# A minibinder on the surface of a Bacillota acetyltransferase

The target, an acetyltransferase from Bacillota or possibly one domain of it: MYQVYISEDFIVTTDPKKIDVNAVCELLSRSYWSEKRNREIVEKFIENSLCFSLYHKDRQIGFARVVTDYITFGYVRDVFIHEDYRGKGLGKWLINCVITHPDMINIERLMLATKDAQTFYQYHGFGQLQKPEAFMERLGTINKATIGELNIATS

The starting binder, 94 residues long: SVNYGSMNSVEYLKKLRRLLKRYAGEPKYMELLVDAMLNFLEGYDSENAREGKKLVEEFKKEKDPKKRRELAEKIIEKALKLAKEVKEERKKRQ

Predicted structure:
């Protein structure tokens, strides 16, 4: 069952039918990591992720996604709040919606990468890897760093 | 369980009713509020819950904006009746 979270007049929903793909493309194009991503790529990863759409009235102004099997692993990516809505604590609330989702509360491992928002995610219970040497990566030939950008507008 | 923040379920649904009235001209917002009402209704299997869920199904099929708004108002009233019943039952068990 899709989740809906409400704070003041802001709404977060996990309903895939409520994803405004144009808005997601616009939000992602504003980040350093999203240049050159086209709509077809965005549609494909939306179909394969648990997505959180943040609305102010009829406008989608925020997004987050988790690549997950809902049980063993989740990888949080593409966390973004529209610039005009920063400084309202919406990034903090959006991540709280993610970690309190019924399928995320007991997930075996919820993981992310961040360039400079470590303190923000630590507030939500994320920590550095306990055994970083146990993780390996194989980089694709077309990707630069693909770390989901978190726009933390908490002040 | 549904996350209401610091509000109990009656307070939460009254907030949804105020938002529905205040933003009646925002059709996608109305759909999001109806989805929130459905989340609450799905937690129960009483007459008010079943009637509320049936109205949600009607809302999803309805295309006329005036009728959609009327259905949304009926849904919130069923959800509020349910929330008050649940609150009363919890008081009797304490």
């Amino acid at each position: 069952m899709y989740q809906v979270y409400i704070s003041e007049d802001f709404i977060v929903t996990t309903d895939p039918k409520k994803i405004d793909v144009n808005a997601v493309c616009e939000l992602l194009s504003r980040s350093y990591w999203s240049e050159k991503r086209n709509r077809e790529i965005v549609e494909k990863f939306i179909e394969n992720s648990l997505c959180f759409s943040l609305y102010h009235k009829d406008r989608q102004i925020g997004f987050a996604r988790v690549v997950t099997d809902y049980i063993t692993f989740g990888y949080v990516r593409d966390v973004f709040i529209h610039e005009d809505y920063r400084g309202k604590g919406l990034g903090k609330w959006l991540i709280n919606c993610v970690i309190t989702h019924p399928d995320m509360i007991n997930i075996e491992r919820l993981m992310l990468a961040t360039k400079d928002a470590q303190t923000f995610y630590q507030y939500h219970g994320f920590g550095q890897l306990q055994k970083p040497e146990a993780f390996m990566e194989r980089l694709g030939t077309i990707n630069k760093a693909t770390i989901g950008e978190l726009n933390i507008a908490t002040s | 369980s549904v996350n209401y923040g610091s509000m109990n379920s009656v307070e939460y649904l009254k907030k949804l009713r105020r938002l529905l009235k205040r933003y009646a001209g925002e059709p996608k917002y109305m759909e999001l509020l109806v989805d929130a009402m459905l989340n609450f209704l799905e937690g129960y299997d009483s007459e008010n819950a079943r009637e509320g869920k049936k109205l949600v199904e009607e809302f999803k099929k309805e295309k006329d904006p005036k009728k959609r708004r009327e259905l949304a108002e009926k849904i919130i009233e069923k959800a509020l009746k349910l929330a008050k019943e649940v609150k009363e039952e919890r008081k009797k068990r304490q």

The site combines strand residues of the target, including V4, I6, I11 and Y55, with loops bearing the charged E8, D9, D15, K18, K57 and D58. The binder meets it mainly through helix 1, helix 2 and their connecting loop. All structures and binding effects here are computed, not measured. Each design is compared with the reference, the best design so far.

## Helices 1 and 2, and an outlying position

Where Y12H is made in helix 1, the binder's predicted affinity falls sharply. The tyrosine only grazes target V4 and I6, and the histidine design has no reliable pose. Such light contacts do not explain so large a loss.

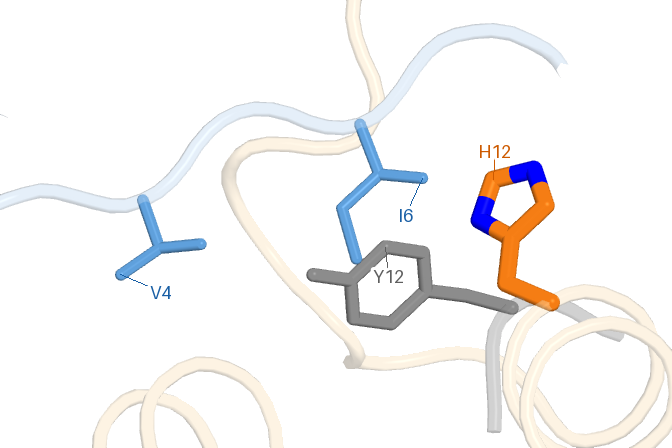
Y12H near target V4 and I6, with the old side chain gray, the new one orange and target residues blue. These views use one predicted model apiece and draw its polar contacts as dashes; only those that persist from model to model count as bonds in the text.

With Y29F in helix 2, predicted binding comes out weaker than for the reference. Phenylalanine still rests against target I11 and K57, but lacks the hydroxyl that hydrogen-bonds to the backbone of D9. That bond probably helps seat the ring.

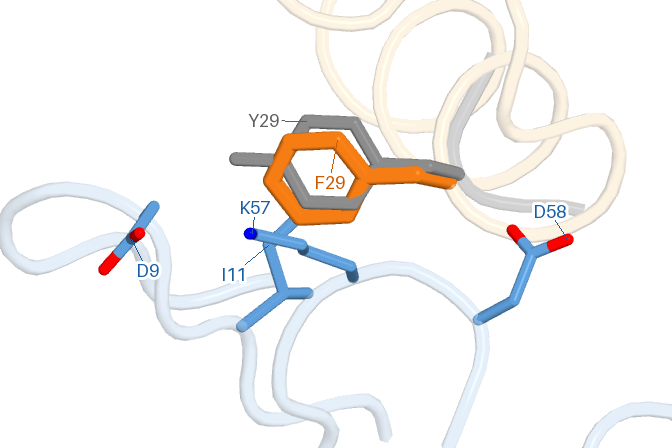
Y29F with target D9, I11, K57 and D58.

With P27K and E31I in helix 2, the modelled association seems to deteriorate. Position 27 only brushes target D58 either way, while isoleucine at 31 loses most of glutamate's contact with K18. Binder E26 and L32 also lose packing on D58 and T13, respectively. Either replacement could be responsible.

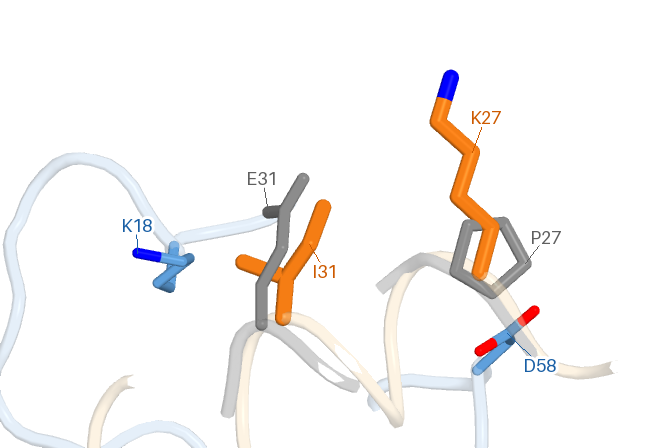
P27K and E31I with target K18 and D58.

Where the binder's own E58K is made in helix 3, predicted affinity is essentially preserved. Neither side chain touches the target consistently, which likely explains why reversing the charge matters little.

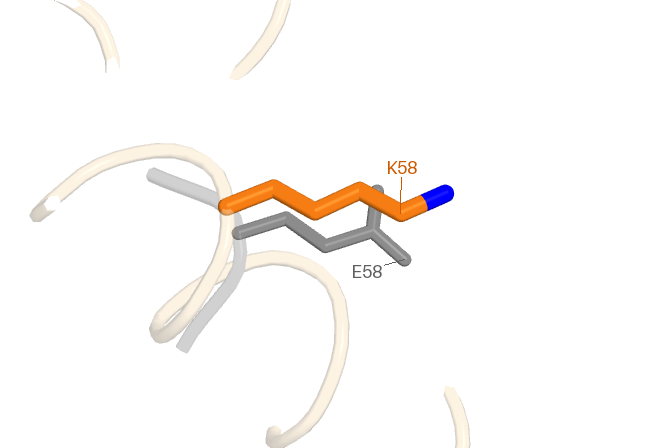
Binder E58K, with no target residue close enough to draw.

## Helix 1 beside target I6, E8 and D9

With L16I and R22K, predicted binding comes out stronger than for the reference. Isoleucine packs on target I6 as leucine does, and binder Y12 now joins it. K22 forms a salt bridge with target D9, whereas arginine has no lasting contact. Both changes plausibly help, but their effects cannot be separated. This design becomes the reference.

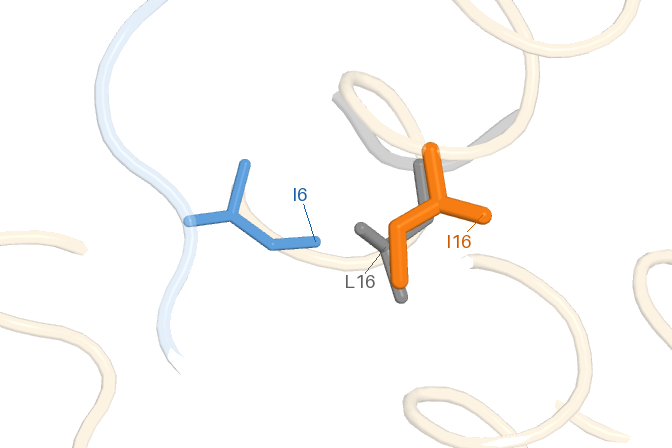
L16I beside target I6.

With K15L, the modelled association seems to improve, and the replacement is carried forward. Lysine lies against target E8 without a salt bridge, while leucine touches I6 and E8 only lightly. Binder N3 also gains contact with target Y5. A nonpolar residue may suit the edge of the I6 patch, though these contacts leave the cause uncertain.

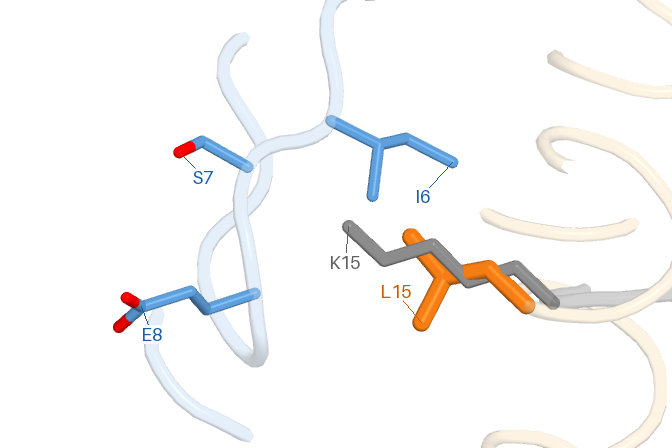
K15L with target I6, S7 and E8.

## The connecting loop and helix 2

Where E26R is made in the loop, predicted affinity drops steeply. Glutamate packs on target K57 and D58, despite sharing the charge of D58. Arginine gains a salt bridge with D58 but brings positive charge near K57. Meanwhile, the K22 bridge to target D9 disappears, as do the backbone hydrogen bonds from binder K28 and Y29 to D58. The new pairing seems to cost more than it provides.

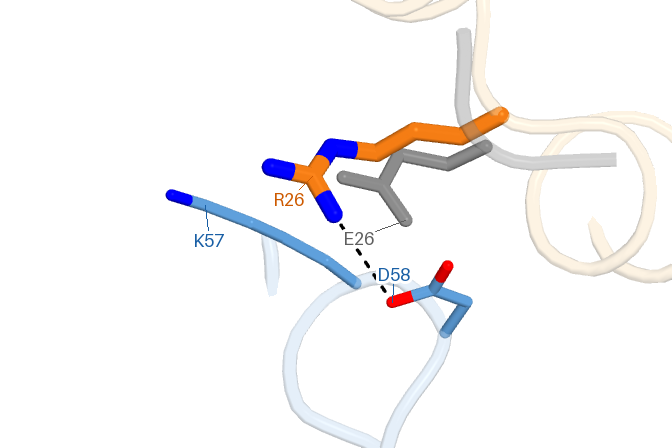
E26R with target K57 and D58.

With Y29K and E42K in helix 2, predicted binding comes out far weaker than for the reference, and no pose is dependable. Y29K replaces the ring on target I11 and K57 with a flexible positive chain, a likely mismatch. E42K reverses a charge beside target M1 and could also contribute.

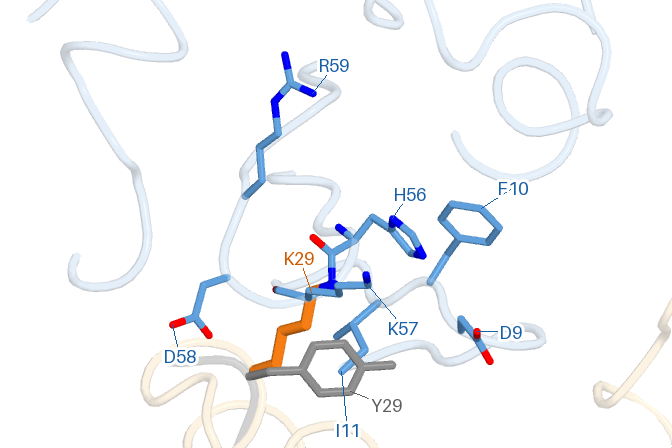
Y29K laid onto the reference pose, with target D9, I11, K57 and D58 among the residues drawn.

With E26K in the loop and N39M in helix 2, the modelled association seems to weaken. Lysine keeps contact with target D58 but not K57. Methionine packs on Q3 and V4, giving up asparagine's contact with M1 and its hydrogen bond to the Y2 backbone. The result fits a dislike of positive charge at 26, but the missing bond could matter too.

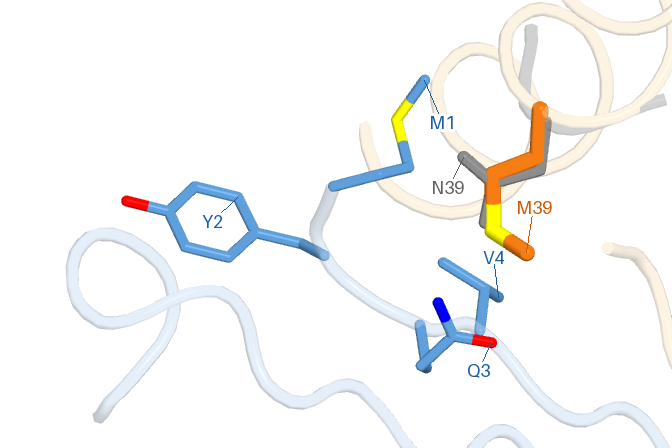
N39M with target M1, Y2, Q3 and V4.

Where L32K and L33A are made in helix 2, predicted affinity plunges and the pose becomes uncertain. In the reference, L32 nestles among target I11, T13, K18 and Y55, and L33 also covers I11. Burying a charge and shrinking its neighbor probably spoils this hydrophobic center, though neither replacement is tested alone.

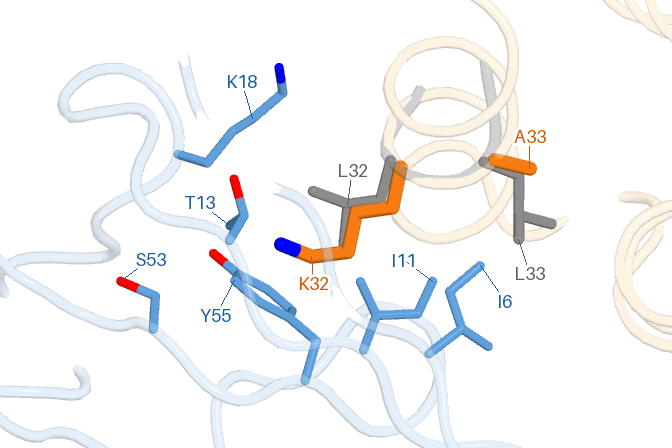
L32K and L33A laid onto the reference pose, with target I11, T13, K18 and Y55 among the residues drawn.

With K28I in helix 2, predicted binding comes out much stronger than for the reference, which this design now replaces. Isoleucine retains the packing on target Y55 and D58 and the backbone hydrogen bond to D58. Its branched, nonpolar side chain may fit the aromatic ring better. Nearby, binder E26 gains a hydrogen bond to the D58 backbone, and E31 a salt bridge with target K18.

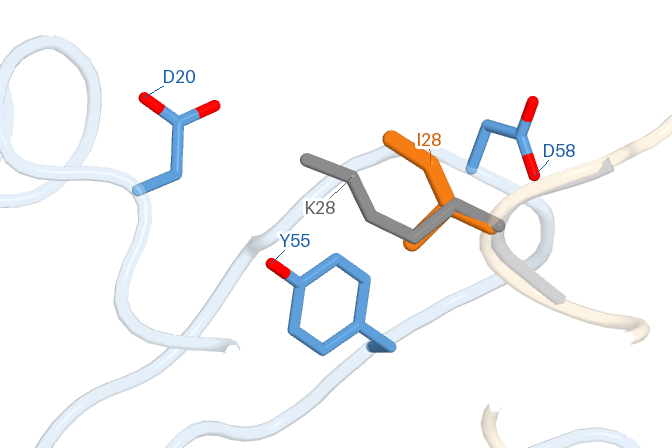
K28I with target D20, Y55 and D58.

With E31A in helix 2, the modelled association seems to deteriorate greatly. Alanine cannot form the salt bridge and scarcely reaches target K18, and binder I28 loses its packing on D58. This suggests a need for glutamate's reach and charge, consistent with the earlier design containing E31I.

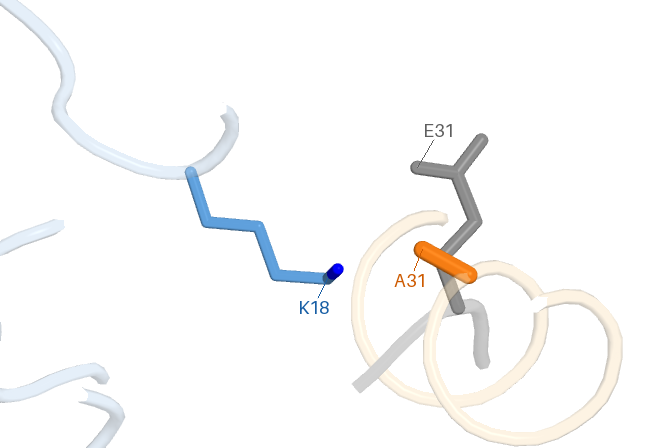
E31A beside target K18.

## The rim of the site

Where Y23F is made in the loop, predicted affinity stays about the same. The ring still lies against target D9 and K57, but the hydrogen bond to D9 is gone. This hydroxyl appears dispensable, unlike that of Y29.

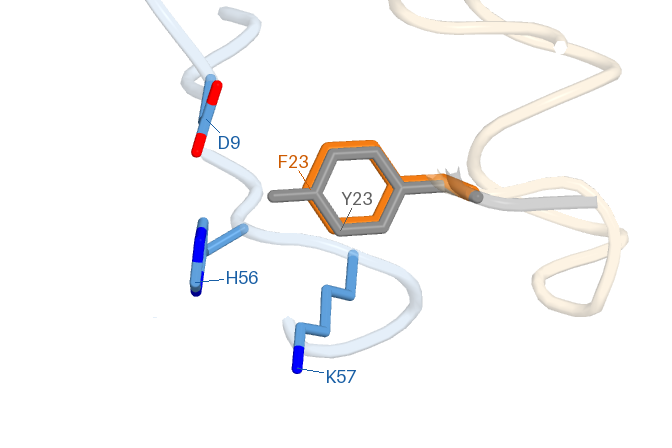
Y23F with target D9, H56 and K57.

With E42A in helix 2, predicted binding comes out about equal to the reference, which stays unchanged. Alanine gives up most of the contact with target M1, so that contact probably adds little. This also points toward Y29K in the earlier pair, although alanine does not test a positive charge.

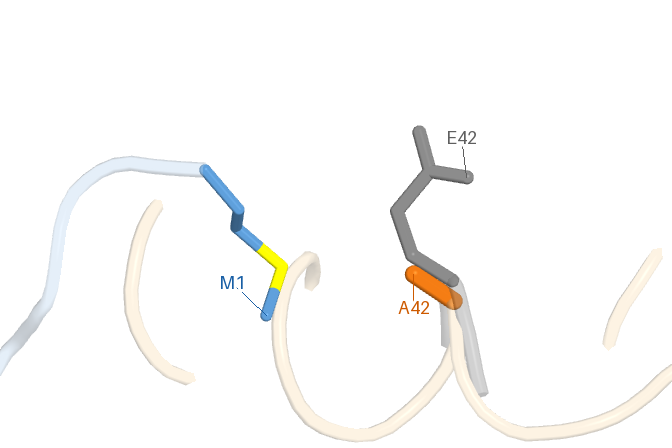
E42A beside target M1.

With L15F in helix 1 and D35E in helix 2, the modelled association seems to worsen. Phenylalanine packs more fully on target I6 and E8, but binder N3 loses Y5. The longer acid at 35 reaches target V4 and D15, staying near the negative charge of D15 while losing the salt bridge to K18. That loss may outweigh the added packing, though neither replacement is isolated.

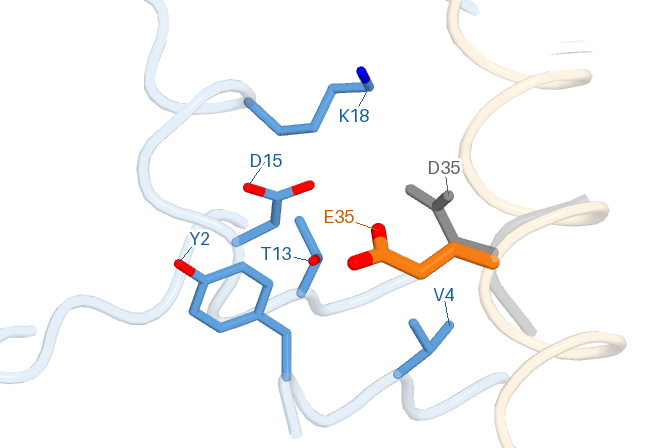
D35E with target Y2, V4, T13, D15 and K18.

## The whole interface

The best design carries K15L, L16I, R22K and K28I. It has a confidently modelled interface and is predicted to bind far better than the start.

Its sequence: SVNYGSMNSVEYLKLIRRLLKKYAGEPIYMELLVDAMLNFLEGYDSENAREGKKLVEEFKKEKDPKKRRELAEKIIEKALKLAKEVKEERKKRQ

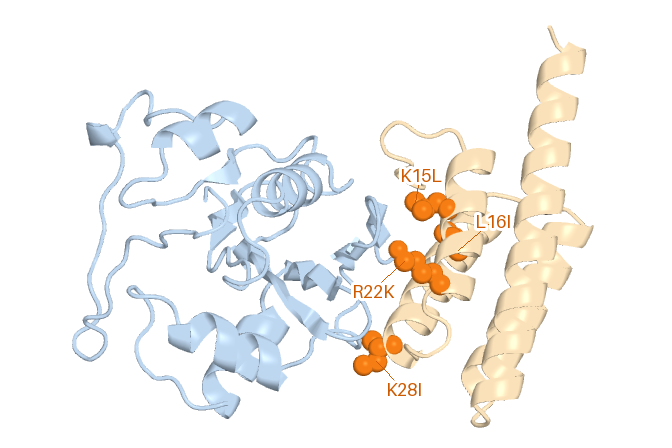
The final complex, target pale blue and binder pale orange, with side chains that differ from the start as orange spheres.

The predictions favor a nonpolar center on the target's strands: binder I28 against Y55, L32 and L33 over I11, and L15 and I16 near I6. They favor tyrosine at 12, and at 29, where the hydroxyl reaches the target's D9 backbone. Around this center, they favor glutamate at 31 facing K18 and at 26 beside K57. Aspartate at 35, lysine at 22 and asparagine at 39 have support only from paired replacements. Position 23 tolerates phenylalanine, 42 alanine and 58 lysine.

The changes to avoid are positive charge at 26, histidine at 12, loss of the hydroxyl at 29 or the acid at 31, and probably lysine at 29 or 32. A new salt bridge or fuller packing is worth little if it displaces the contacts around it.